# A nanobody against a bacterial DUF3788 protein

The surface this nanobody covers on its target, a bacterial DUF3788 domain-containing protein, is a patch of strands bordered by loops and helices. It mixes aromatic, polar and charged side chains.

Target sequence: MEDLLKEETYSFVSPRDKKFIIAFDAEMDRLGYTSNQTIGDGYCWGRKMIIYTKAGVKSKKSYARIYLRENNLILRMYFSSVDKQRQAIEQAPDYIQQAFTGDYGACKHCHNMKEDSSCSHRKSYTIHGKQYEFCDGFAFWFFSPDLARIPEYIKLFLAFYPEKRKK

Starting nanobody: QVQLAETGGGLVQPGGARTLSCAASESLSNINLMGWYRQAPGKPRELVAEIDNDGYTRYGDSLKGRFTISRDNAANTVNLQMNNLAPEDTALYYCNALILRGREVYDYWGQGTQVTVSS

Backbone model:
């Protein structure tokens, strides 16, 4: 990842944001999740994108993405069954909790939904006694992720995707 | 669709202070991240400061402690207090808003306000 980000194509990414990408990629690789050292098109979410999938399996399920943007990064992490991790979220720093208490991925922004909410992907969860909605299968959004926050991002990720014991 | 208007630029003597203000055409509660960027002639645009809906802030590395970003919900503005200005702070200062709507991310930029620090 570090050598790849030295290419002129990625000169639009600030040195600060490159440090985040390199460190986060190293942590995900250590946990068994791979970028395949590939940076693709970010479409409408950023100029470029890194996708994390589980190493050594057939599934192409996305577990996390980094969108590379001229001014900042966006980190997305894909979580289901949020209520099972309520305590971990409630005990996390505010910058973790805000991804779950914000309006990110709420069905009210879905252009494919009718007003009466008949979609089977609509899910809810409770944080600090308040109910929130999300579209199951959407990611949770972490805007302008910071190098110093990586331990908390990884702690959150492992709450949803525990490590298997190494042989 | 979101309009941003910067004010407060101008000529400042070294060691001086100035407040930039960014007025948004949409409520700040509907904007996920607002920030100030600057571009000096011949240099790339760089982050000065940003603030999210929860009041969390991030600053550019070269600006330690001299600049403060804040949000004024009553005025619907995001303000940048700049202290101890030096000639190297001379730049065009831009306001930016990042909005997530559904599955799409939108950036909106102001036209910029010039800050010139003269000797």
């Amino acid at each position: 990842m570090e050598d790849l980000l030295k290419e002129e194509t990625y000169s639009f990414v600030s040195p600060r944001d490159k440090k985040f990408i390199i460190a986060f990629d190293a942590e995900m690789d250590r946990l068994g999740y791979t970028s395949n050292q590939t940076i693709g098109d970010g479409y409408c979410w950023g100029r470029k994108m890194i996708i994390y999938t589980k190493a050594g399996v057939k599934s192409k399920k996305s577990y996390a993405r980094i969108y590379l943007r001229e001014n900042n990064l966006i980190l997305r992490m894909y979580f289901s069954s949020v209520d099972k991790q309520r305590q971990a979220i409630e005990q996390a720093p505010d910058y973790i909790q805000q991804a779950f208490t914000g309006d990110y991925g709420a069905c009210k922004h879905c252009h494919n939904m009718k007003e009466d909410s008949s979609c089977s992907h609509r899910k809810s969860y409770t944080i600090h006694g308040k109910q929130y909605e999300f579209c199951d299968g959407f990611a949770f959004w972490f805007f302008s992720p910071d190098l110093a926050r990586i331990p908390e991002y990884i702690k959150l990720f492992l709450a949803f995707y525990p490590e298997k014991r190494k042989k | 669709q979101v309009q941003l208007a910067e004010t407060g630029g101008g000529l400042v003597q070294p060691g001086g202070a100035r407040t930039l203000s960014c007025a948004a055409s949409e409520s700040l509660s509907n904007i996920n991240l607002m920030g100030w960027y600057r571009q000096a002639p011949g240099k790339p645009r760089e982050l000065v400061a940003e603030i999210d809906n929860d009041g969390y802030t991030r600053y550019g590395d070269s600006l330690k402690g001299r600049f403060t970003i804040s949000r004024d919900n009553a005025a619907n503005t995001v303000n940048l207090q700049m202290n101890n200005l030096a000639p190297e702070d001379t730049a065009l200062y831009y306001c930016n808003a990042l909005i997530l709507r559904g599955r799409e991310v939108y950036d909106y930029w102001g036209q910029g306000t010039q800050v010139t620090v003269s000797s």

Nothing here is measured: the structures are computed, and each binding outcome is a prediction drawn from the modeled interface. Numbering runs sequentially along each chain, without an antibody scheme. Every round mutates the parent, meaning the best design so far.

## The CDR2 face

What happens when round 1 changes the binder's glutamate 50 to tyrosine? Predicted affinity decreases sharply. Glu50 hydrogen-bonds to the target's Ser144, whereas the variant cannot be placed reliably. A bulky ring probably fits this polar spot poorly, and the parent stays.

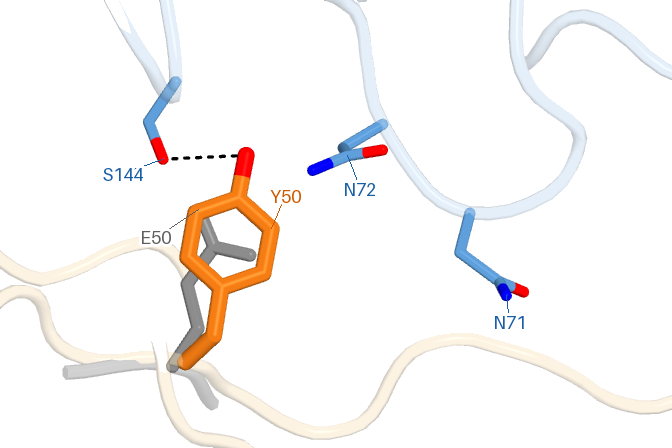
Glutamate 50 to tyrosine near the target's Asn71, Asn72 and Ser144, with the old side chain gray, the new one orange and target residues blue. The close-ups each come from a single predicted structure, whose polar contacts are dashed; the text goes by what most predictions agree on, which may be fewer bonds.

How does arginine 58 to lysine fare? It is predicted to boost binding. Both side chains lie against the target's Arg16, despite the shared charge, and form a salt bridge with its Asp17. Lysine adds a hydrogen bond to the target's Ser144, perhaps because its compact tip fits better. Elsewhere, the binder's Asp52 pairs with the target's Arg149, while its Asp54 comes near the like-charged target Asp94. The Lys58 design becomes the parent.

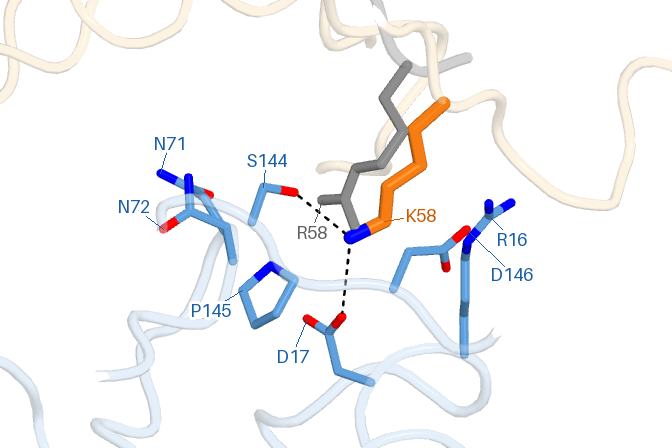
Arginine 58 to lysine, with the target's Arg16, Asp17, Ser144 and Asp146.

What follows from tyrosine 56 to phenylalanine? The result is a predicted loss. The ring still rests on the target's Arg149 and now meets its Gln98, but the hydrogen bond to its Asp146 disappears with the hydroxyl. The backbone of binder Tyr59 also loses its bond to target Arg16. The hydroxyl appears to help seat CDR2, and Tyr56 is retained.

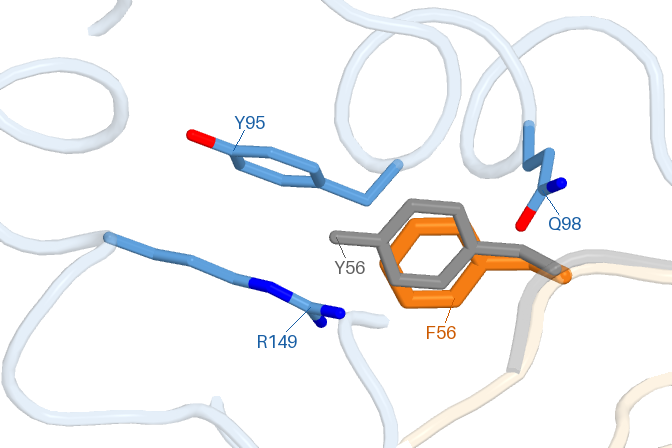
Tyrosine 56 to phenylalanine near the target's Tyr95, Gln98 and Arg149, with the old binder laid onto the new pose.

What does round 4, aspartate 54 to tyrosine, do? Predicted affinity is essentially unchanged. Asp54 sits against the target's Asp94 and hydrogen-bonds to the backbone of its Tyr95. Tyrosine instead leans on the target's Gln98 and bonds to its Thr101, while binder residues 52 and 56 lose touch with target Arg149. Relief from charge repulsion may be offset by those losses, and the parent stands.

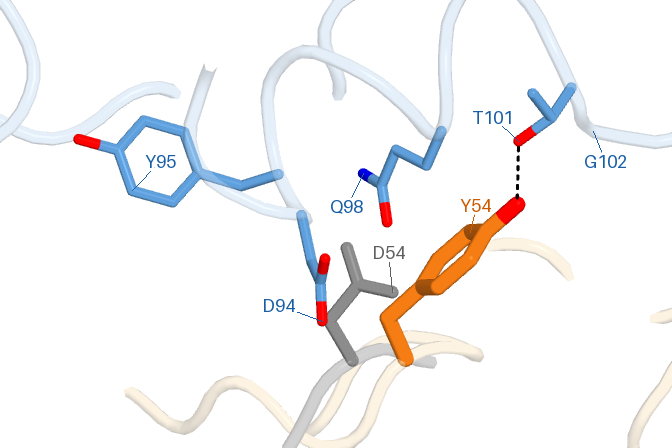
Aspartate 54 to tyrosine, with the target's Asp94, Tyr95, Gln98 and Thr101.

## Across CDR2 and CDR3

What comes of combining aspartate 54 to serine with valine 105 to proline? The pair is expected to enhance affinity. Serine nestles against the target's Asp94 and Gln98 without a repelling charge. In CDR3, proline keeps valine's contacts with the target's Trp45 and Ile74, gives up its Trp141, and may stiffen the loop. The binder's framework Arg45 also gains a hydrogen bond to target Asn71. Neither mutation can be credited alone, and both pass into the new parent.

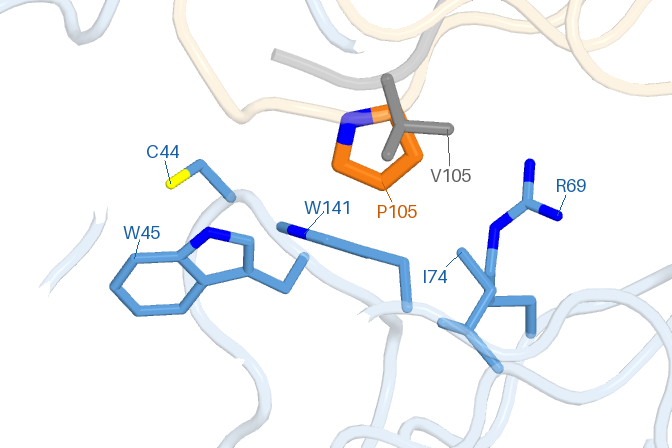
Valine 105 to proline, with the target's Trp45, Ile74 and Trp141.

And if serine 54 then goes to lysine? A large loss is predicted. Lysine touches the target's Gln98 but leaves its Asp94, forming no salt bridge despite their opposite charges. Tyrosine also left Asp94, at no net cost, so the contacts do not explain the size of this drop. Ser54 remains.

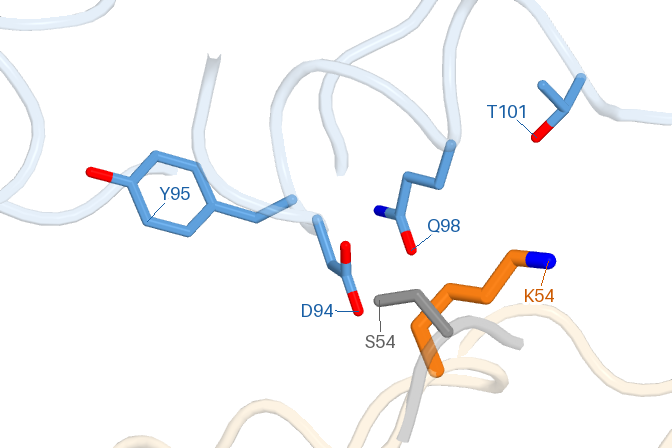
Serine 54 to lysine beside the target's Asp94, Tyr95 and Gln98.

## CDR3 and the target's strands

What is the effect of leucine 98 to arginine in round 7? It is predicted to diminish binding greatly. Leucine lies against the target's Arg69 and Phe143; arginine keeps Phe143 but trades Arg69 for Asn72. The binder's Tyr37 and Arg45 lose their hydrogen bonds to target Asn71, and its Arg103 shifts a backbone bond from target Trp45 to Trp141. A positive charge near Arg69 plausibly unsettles the region, so Leu98 is kept.

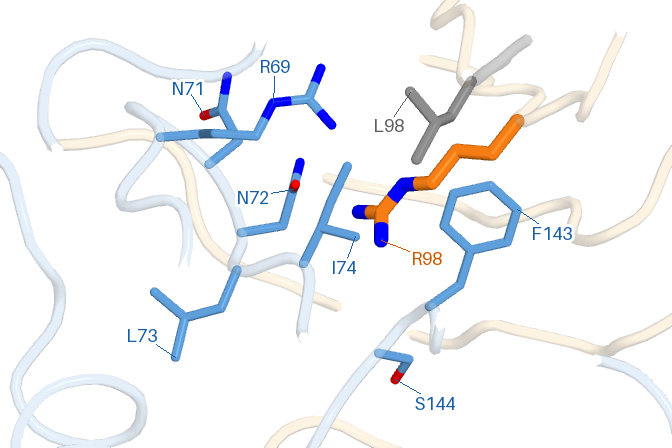
Leucine 98 to arginine, with the target's Arg69, Asn71, Asn72 and Phe143.

How about leucine 98 to asparagine together with proline 105 to tryptophan? Predicted affinity decreases steeply, and no trustworthy pose emerges. Asparagine offers the target's Phe143 less nonpolar surface, and tryptophan could crowd its Trp45 and Ile74. Either might be responsible, and neither is adopted.

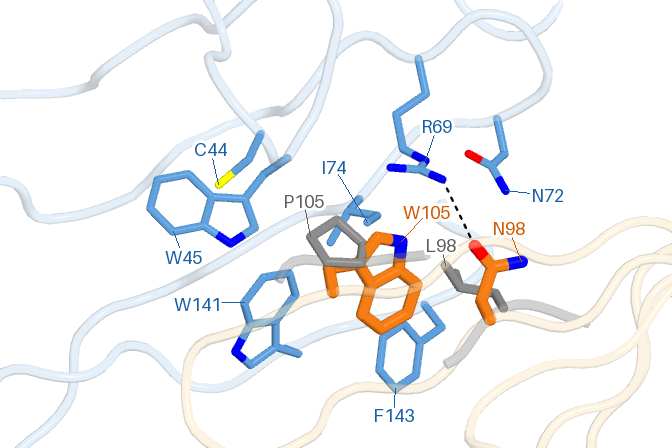
Leucine 98 to asparagine and proline 105 to tryptophan, with the target's Trp45, Arg69, Ile74 and Phe143.

Where do leucine 100 to phenylalanine and arginine 103 to serine lead? They bring a large predicted loss. Phenylalanine keeps leucine's contacts with the target's Tyr104, Trp141 and Phe143, and reaches its Ile74, which binder Pro105 stops touching. Serine preserves the backbone bond to target Trp45 but loses arginine's packing against target Cys107 and Phe134. The binder's Lys58 also releases target Ser144. Crowding, lost reach or both could be the cause, and the parent holds.

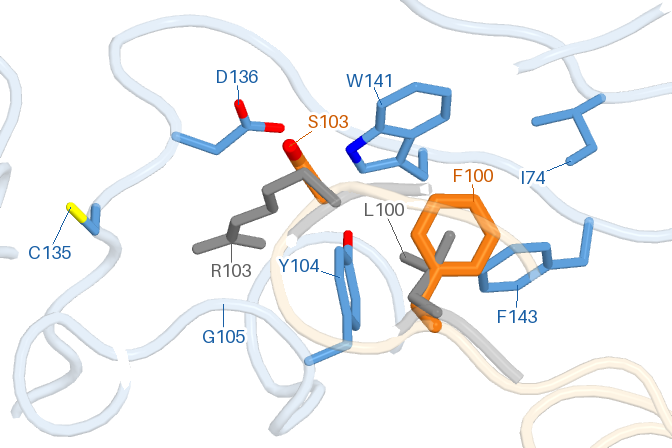
Leucine 100 to phenylalanine and arginine 103 to serine, with the target's Ile74, Tyr104, Trp141 and Phe143.

What about leucine 100 to tyrosine alone? This is expected to reduce affinity severely, and the model finds no dependable placement. Together with the previous round, it suggests that the target's Tyr104, Trp141 and Phe143 accommodate a branched aliphatic side chain better than a ring. Leu100 stays.

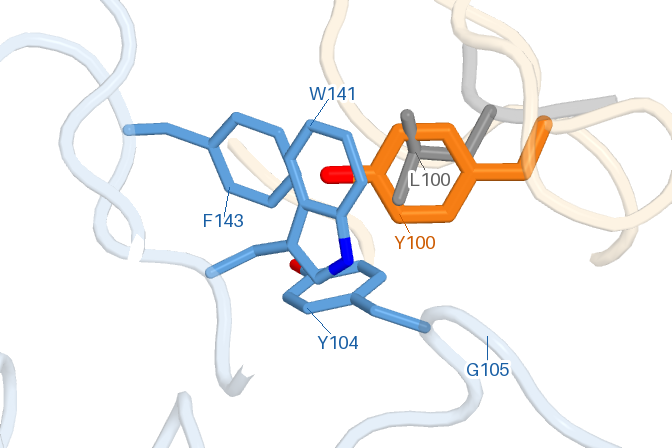
Leucine 100 to tyrosine among the target's Tyr104, Trp141 and Phe143.

## The CDR2 and CDR3 contact sites

What does lysine 58 to leucine do in round 11? Predicted affinity decreases. In this parent, lysine lies against the target's Arg16 and Asp146 and hydrogen-bonds to its Ser144. Leucine keeps the packing and removes the like charge near Arg16, but cannot make that bond. The bonds from binder Tyr59 to target Arg16 and binder Arg45 to target Asn71 go too. The amino group seems worth its repulsion, and lysine is retained.

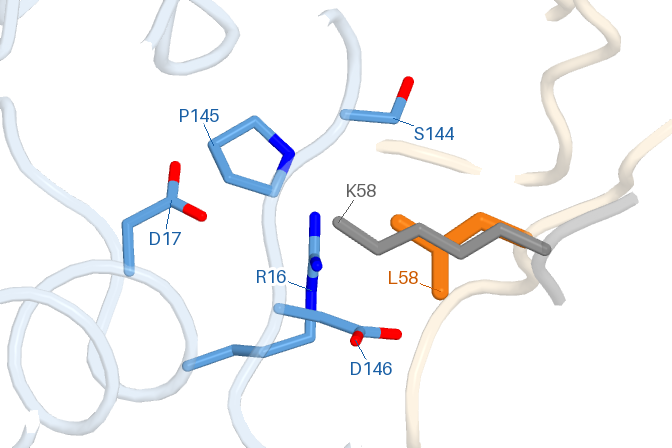
Lysine 58 to leucine, with the target's Arg16, Ser144 and Asp146.

How does leucine 98 to tryptophan fare alongside proline 105 to leucine? The predicted loss is large. Tryptophan touches the target's Arg69 but not its Phe143. Leu105 keeps target Trp45 and exchanges Ile74 for Trp141 and Phe143. As in round 7, the framework's hydrogen bonds to target Asn71 disappear. Added bulk may displace the binder, though the two effects cannot be separated. The parent is unchanged.

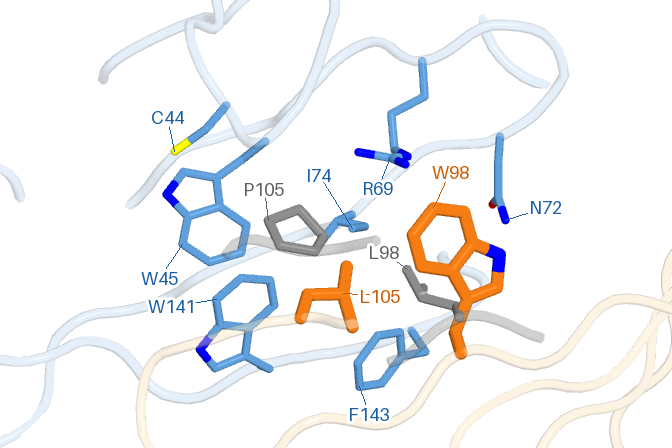
Leucine 98 to tryptophan and proline 105 to leucine, with the target's Trp45, Arg69, Trp141 and Phe143.

What if the sole mutation is proline 105 to arginine? It is predicted to diminish binding drastically, leaving the pose uncertain. A long, charged side chain probably suits the target's nonpolar Trp45 and Ile74 badly, especially with its Arg69 nearby. Proline is kept.

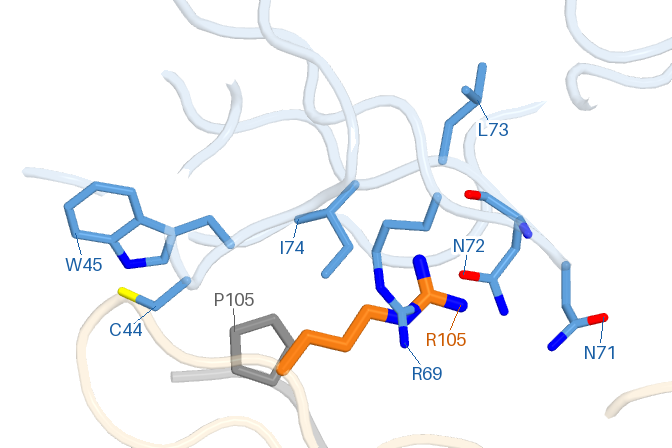
Proline 105 to arginine near the target's Trp45, Arg69 and Ile74, with the variant laid onto the parent's pose.

What results from lysine 58 to tyrosine plus aspartate 107 to tryptophan? Predicted affinity decreases heavily, again without a reliable pose. The pair removes both the amino group that bonds to target Ser144 and the carboxylate that forms a salt bridge with target Arg69. Either loss, or the added bulk, could matter, and neither mutation is carried forward.

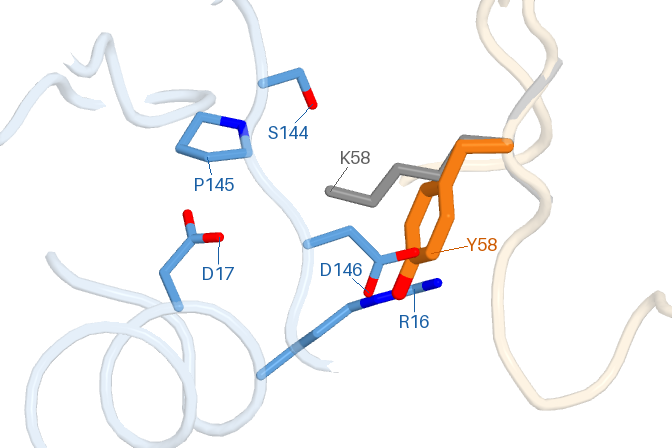
Lysine 58 to tyrosine near the target's Arg16, Ser144 and Asp146, with the variant laid onto the parent's pose.

## CDR1

What happens with asparagine 30 to arginine? There is a predicted gain. Asparagine has no consistent contact with the target, and arginine only grazes the target's Asp103, while binder Arg45 loses its bond to target Asn71. Charge attraction may help, but the contacts explain little. Arg30 is carried forward.

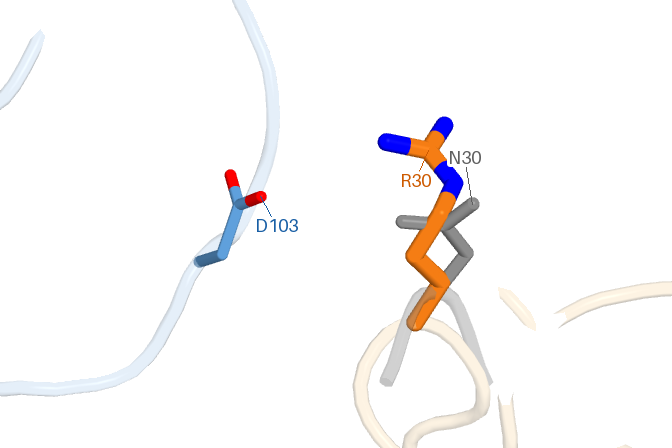
Asparagine 30 to arginine near the target's Asp103.

## The whole interface

The best design combines asparagine 30 to arginine, aspartate 54 to serine, arginine 58 to lysine and valine 105 to proline. Its predicted affinity is far above the starting nanobody's, and its interface is modeled with confidence.

Final nanobody: QVQLAETGGGLVQPGGARTLSCAASESLSRINLMGWYRQAPGKPRELVAEIDNSGYTKYGDSLKGRFTISRDNAANTVNLQMNNLAPEDTALYYCNALILRGREPYDYWGQGTQVTVSS

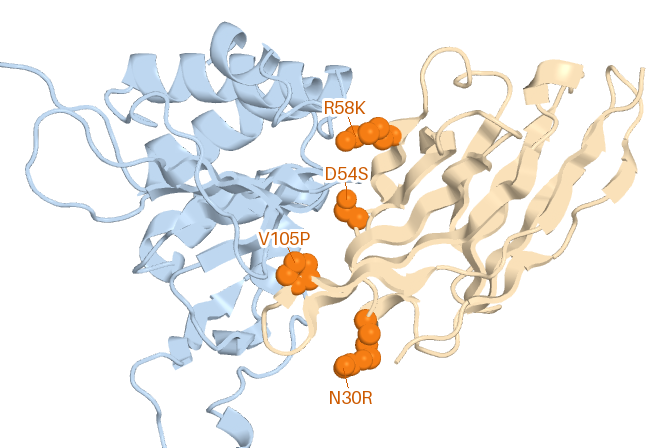
The final complex, with the target pale blue, the binder pale orange and side chains that differ from the start as orange spheres.

In CDR3, the predictions favor modest nonpolar side chains: Leu98 on the target's Phe143, Leu100 among its Tyr104, Trp141 and Phe143, and Pro105 on its Trp45 and Ile74. Around these, binder Arg103 reaches target Cys107 and Phe134, and binder Asp107 pairs with target Arg69, although neither is tested alone.

In CDR2, they favor polar tips: Glu50 and Lys58 for the target's Ser144, and the Tyr56 hydroxyl for its Asp146. Small, neutral Ser54 sits beside target Asp94, though its benefit is seen only together with Pro105. In CDR1, arginine is favored at 30 for unclear reasons.

The predictions argue against tyrosine at binder positions 50 and 100, positive charge at 54, 98 or 105, and removing the hydrogen-bonding groups at 56 and 58.